Student: How does a nanobody grip a helical surface where acidic and basic side chains lie among greasy ones? Covering the greasy parts risks burying a charge without a partner. The target is a ferritin from Gammaproteobacteria.

Target: MLKTDMIDKLNEQMNLELYSSLLYQQMSAWCSYHSFEGAAAFLRRHAQEEMTHMQRLFDYLTDTGSLPRINAIASPFAEYASLDELFRQTYEHEQLINAKK

Starting nanobody: QVQLQESGGGLVQPGGSLRLSCTASESIVLFDEMGWYRQISGKERELVARIKANDGSTDYSDSVKGRFTITRDNTKNTVYLQMNSLKRGDTAVYYCNARRSSVSSSYDIWGQGTQVTVSS

Tutor: It has to match both shape and charge. All structures and binding effects here are computed predictions, with no experimental measurements behind them. Numbering runs sequentially along each chain, without an antibody scheme.

Student: The binder's L30, in CDR1, rests against the target's Q13 and L57. Before I order L30F, is it predicted to hurt binding?

Tutor: No, it helps greatly, and becomes the best design so far. F30 keeps Q13, leaves L57 and gains a backbone hydrogen bond to the target's R56. The broad ring may seat the loop better.

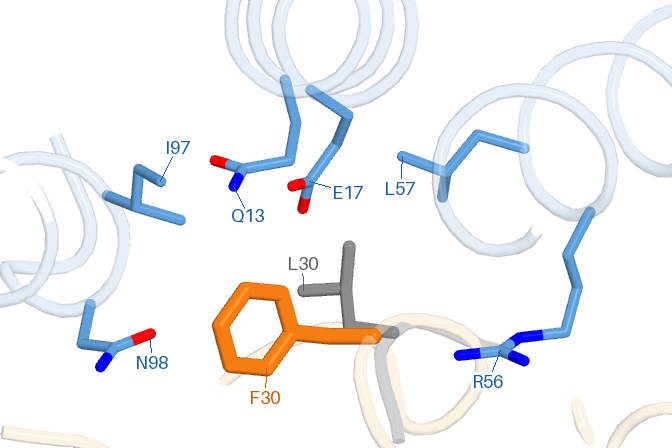
L30F, old side chain in gray and new in orange, with target residues including Q13, R56 and L57 in blue. Dashes in these pictures mark polar contacts in a single prediction; only those that persist from model to model count as bonds in the text.

Student: In CDR3, S102 hydrogen-bonds to the target's E94, and V103 nestles among its Y24, F42, H46 and T90. Is my colleague right that S102Q/V103I should bind more poorly?

Tutor: No, it is predicted to bind more strongly, and both edits carry forward. Q102 lies against E94 and hydrogen-bonds to the target's N98. I103 adds F87 and a backbone bond to E94. Longer reach and a fuller pocket could both contribute.

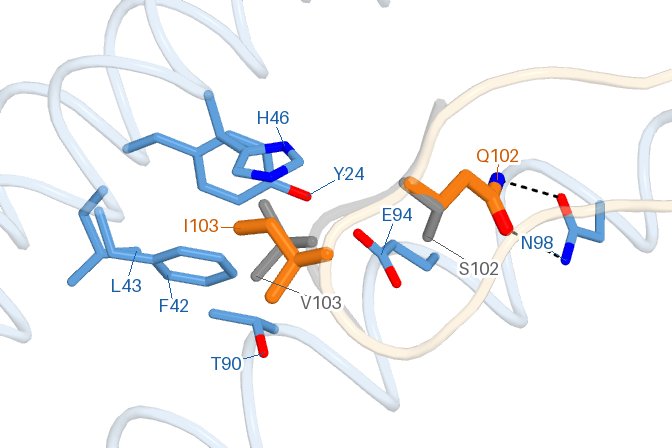
S102Q/V103I with target residues including Y24, F42, E94 and N98.

Student: F30 now touches the target's Q13, I97 and K101, and I103 sits in that aromatic pocket. F30L/I103L: good idea or bad?

Tutor: Bad; predicted binding drops sharply. L103 keeps the same partners, while L30 trades I97, K101 and the R56 bond for L57. The earlier gain from phenylalanine makes its removal the likelier cause, though I103L may contribute.

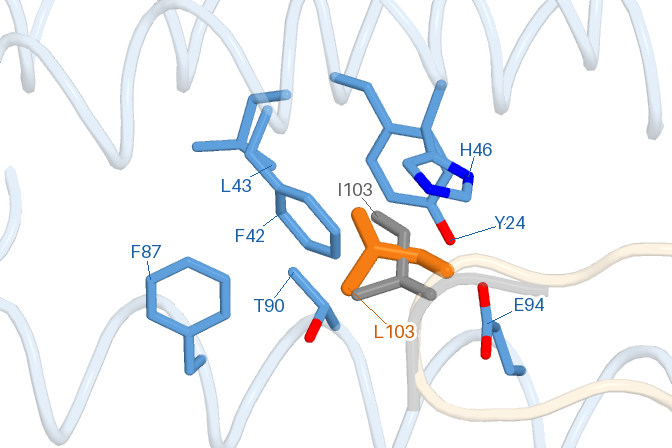
I103L with target residues including Y24, F42, H46 and F87.

Student: The binder's S101 touches the target's E49. Does S101H/I103N, which also changes the pocket residue, lose affinity?

Tutor: Yes, the predicted loss is large, with no reliable pose. A polar amide probably suits the greasy pocket badly, but the histidine could matter too.

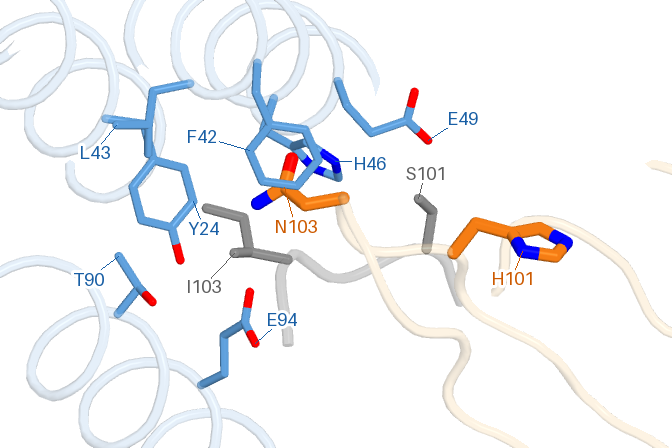
S101H/I103N laid onto the earlier design's pose, near the target's F42, H46 and E49.

Student: D32, in CDR1, forms a salt bridge with the target's R56 and a hydrogen bond with H53, close to E49. Would D32L, paired with I103M in the pocket, hurt?

Tutor: Yes, predicted binding suffers badly, and the complex has no dependable arrangement. Leucine cannot make those polar bonds, and methionine is more flexible than isoleucine. Either could be responsible.

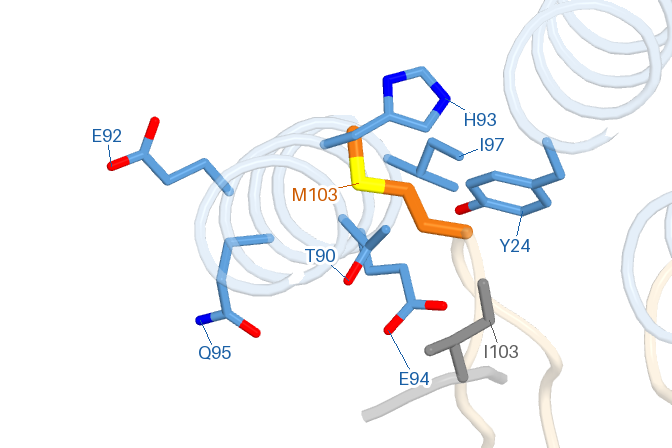
I103M laid onto the earlier design's pose, near the target's Y24, T90 and E94.

Student: My colleague expects S101V, replacing the serine beside the target's E49, to weaken binding. Is that so?

Tutor: No, predicted binding is comparable, and the best design so far stays. Valine also leans on E49, so the hydroxyl seems dispensable.

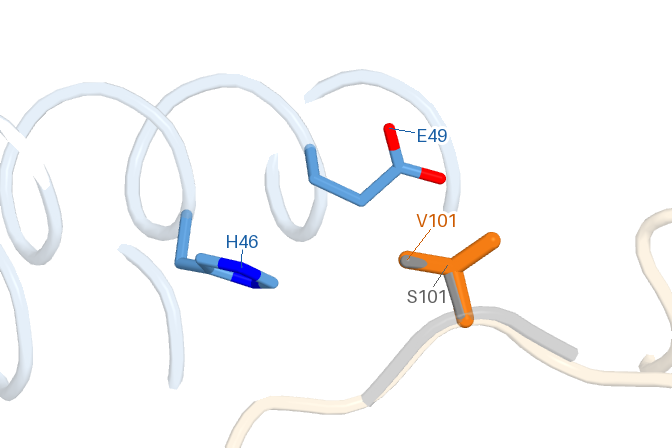
S101V beside the target's H46 and E49.

Student: Y107, in CDR3, lies against the target's N98. Is Y107L together with S101V a good idea?

Tutor: Neither good nor bad; predicted binding holds steady, and neither edit is kept. L107 still meets N98 and V101 meets E49, suggesting that position 107 needs no ring.

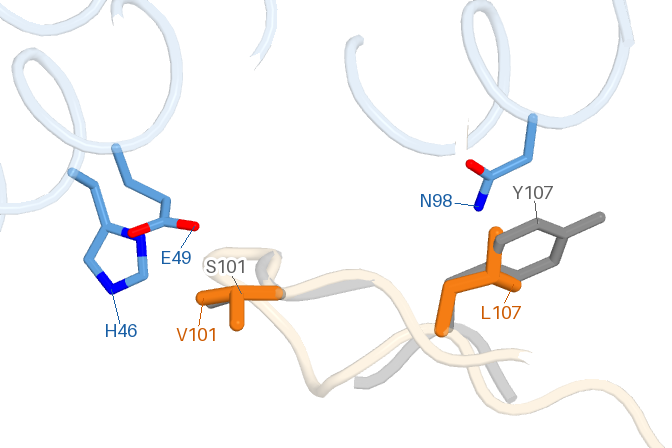
S101V/Y107L with the target's H46, E49 and N98.

Student: Back to S101 beside E49, and I103 in the pocket. Does S101Y/I103V lose affinity?

Tutor: Yes, the prediction is weaker. Y101 only grazes the target's E49, E50 and H53. V103 keeps the pocket partners, but the binder's V2 and F30 lose the target's K101. An awkward ring or a less filled pocket could explain it.

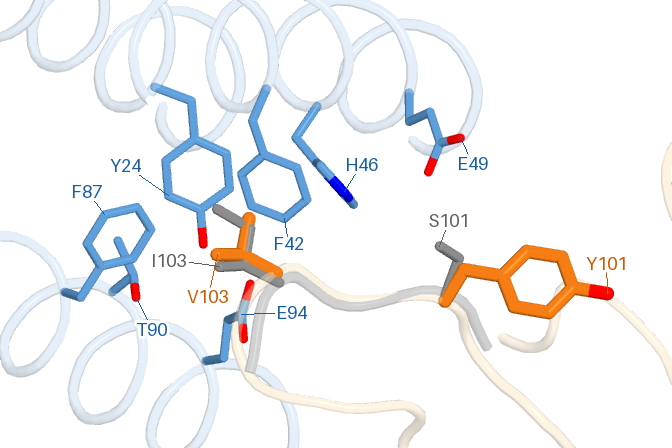
S101Y/I103V with target residues including Y24, F42 and E49.

Student: The binder's S104 hydrogen-bonds to the target's E94 through both backbone and side chain. Before I order S104R, does it hurt?

Tutor: Yes, modelled binding suffers. R104 touches Y91 and E94, keeps the backbone bond and adds a bond to F87's backbone, but forms no salt bridge. I103 loses F87, so arginine's bulk may disturb its neighbour.

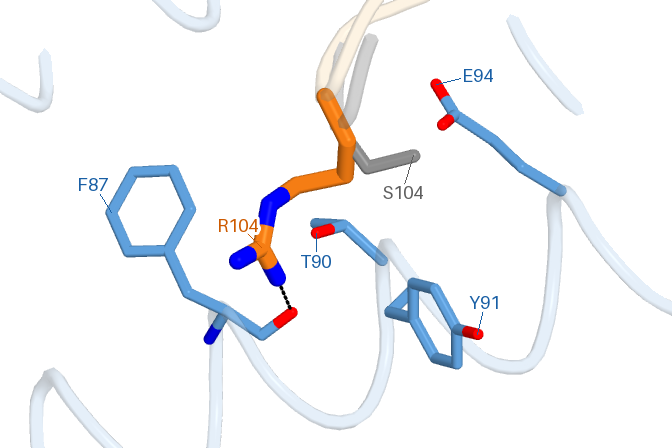
S104R with the target's F87, T90, Y91 and E94.

Student: R100, in CDR3, forms salt bridges with the target's E17 and E50, and packs and hydrogen-bonds with H53. Is my colleague right that R100K should bind more poorly?

Tutor: The prediction agrees with your colleague. K100 keeps E17 and still touches H53, but loses E50 and the hydrogen bond. Arginine's broad guanidinium group apparently spans partners that lysine's amine cannot.

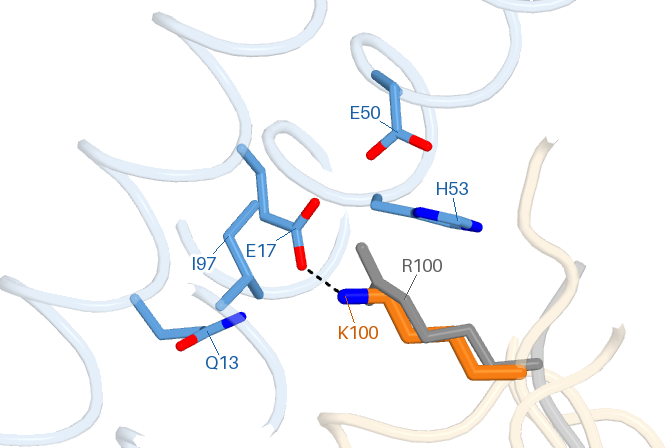
R100K with target residues including E17, E50 and H53.

Student: What about Y107V, shrinking the residue that rests on the target's N98: good or bad?

Tutor: Neither; predicted binding barely moves, and tyrosine stays. Valine hardly reaches N98, so that contact seems to matter little. The binder's S104 also swaps its side-chain bond from the target's E94 to T90.

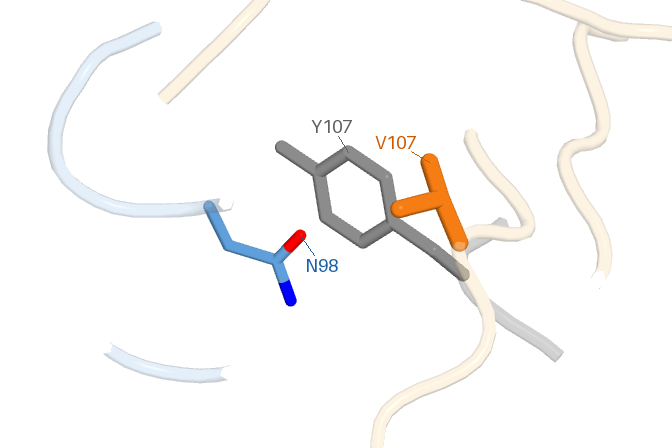
Y107V beside the target's N98.

Student: Q102 contacts the target's E94 and N98, next to I103 in the pocket. Does Q102H/I103R lose affinity?

Tutor: Yes, heavily in the prediction, which settles on no trustworthy pose. Burying a charge among aromatic rings is probably costly, though Q102H's share is unknown.

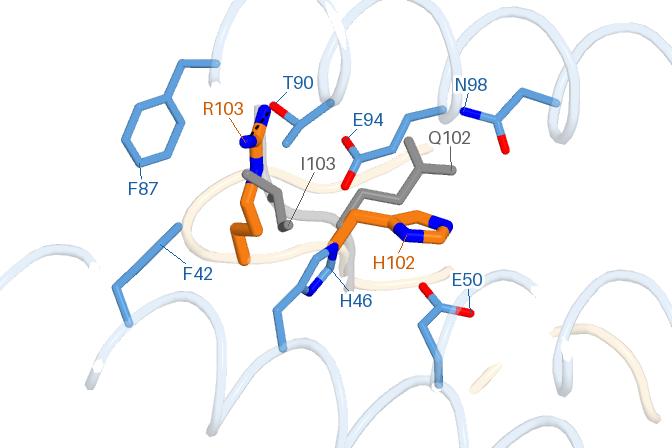
Q102H/I103R with target residues including F42, H46, E94 and N98.

Student: F30 touches the target's Q13, I97 and K101, while A53, in CDR2, touches R56. Would ordering F30Y/A53G cost me binding?

Tutor: Yes, a great deal is predicted to go. Y30 loses I97, and G53 scarcely meets R56. The added hydroxyl may displace the ring, and glycine may loosen CDR2; their effects cannot be separated.

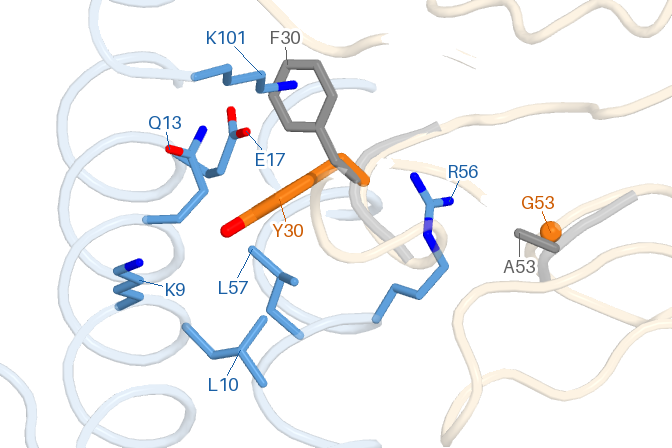
F30Y/A53G with target residues including Q13, R56 and K101.

Student: Q102 hydrogen-bonds to the target's N98, and S104 to E94. My colleague thinks Q102T/S104D should bind more poorly. True?

Tutor: True, and by a wide predicted margin. Both new residues make only glancing contact, and I103 loses F87 and its backbone bond to E94. Threonine may be too short, and E94 may repel aspartate.

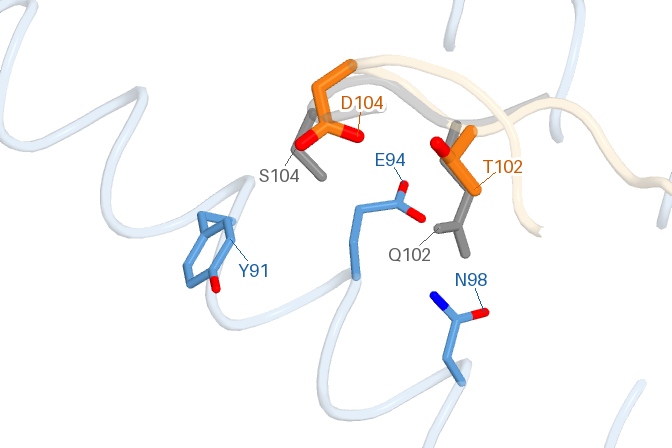
Q102T/S104D with the target's Y91, E94 and N98.

Student: D32 pairs with the target's H53 and R56, and Y107 meets N98. D32E/Y107E: good or bad?

Tutor: Bad; predicted binding falls steeply, leaving the pose uncertain. Position 107 tolerates leucine and valine, so I suspect the longer acid at 32 fits poorly. Still, a charge at 107 could also be harmful.

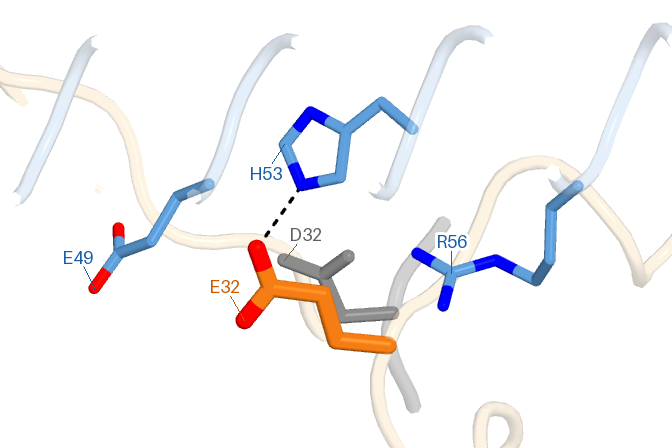
D32E with the target's E49, H53 and R56.

Student: S27, in CDR1, just brushes the target's M6 and L10, and S101 touches E49. Does S27F/S101V lose affinity?

Tutor: No, it gains predicted affinity and becomes the best design so far. F27 spreads across the target's M6, K9, L10, Q13 and K101, while V101 stays on E49. Since S101V alone is neutral, the gain probably comes from the ring covering exposed nonpolar surface.

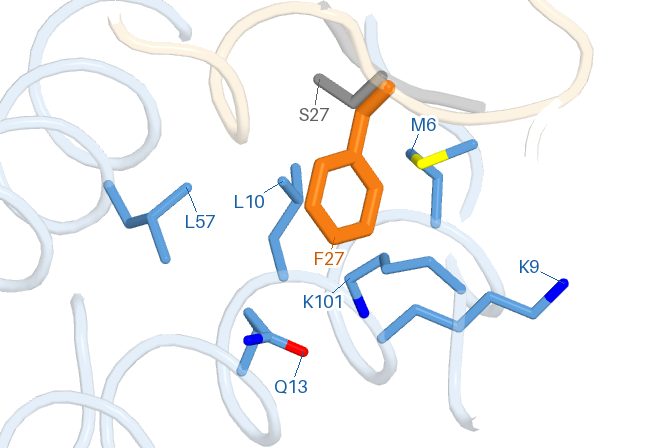
S27F with target residues including M6, K9, L10, Q13 and K101.

Student: Which design is best overall?

Tutor: That one, carrying S27F, L30F, S101V, S102Q and V103I. It is predicted to bind far better than the start, with a confidently modelled interface.

Final nanobody: QVQLQESGGGLVQPGGSLRLSCTASEFIVFFDEMGWYRQISGKERELVARIKANDGSTDYSDSVKGRFTITRDNTKNTVYLQMNSLKRGDTAVYYCNARRVQISSSYDIWGQGTQVTVSS

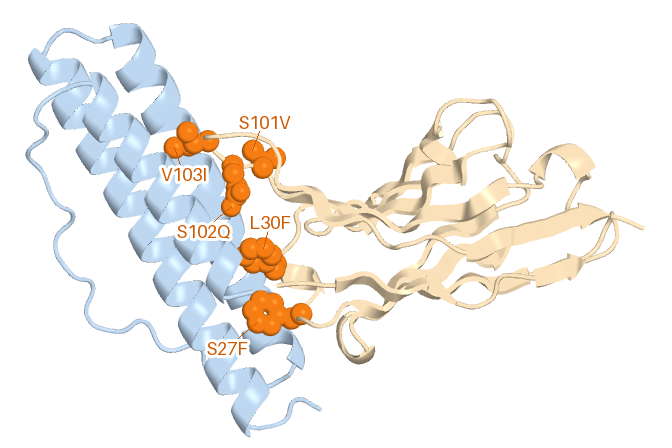
The whole final complex, target pale blue and binder pale orange, with side chains that differ from the start as orange spheres.

Student: So what does this target want from a binder?

Tutor: The predictions favor nonpolar anchors around a precisely paired charged centre. Phenylalanines at binder positions 27 and 30 cover the target from M6 and L10 across to I97. Isoleucine at 103 suits the pocket of Y24, F42, H46, F87 and T90, although every edit there has a companion. Between them, R100 pairs with the target's E17 and E50, and D32 with H53 and R56. Glutamine at 102 and a small serine at 104 serve N98 and E94.

Position 101 accepts serine or valine, and 107 accepts tyrosine, leucine or valine. The predictions disfavor lysine at 100 and arginine at 104. With less certainty, since the evidence comes from paired edits, they also argue against polar or charged residues at 103, an acid at 104, rings at 101, and replacing F30, D32 or A53.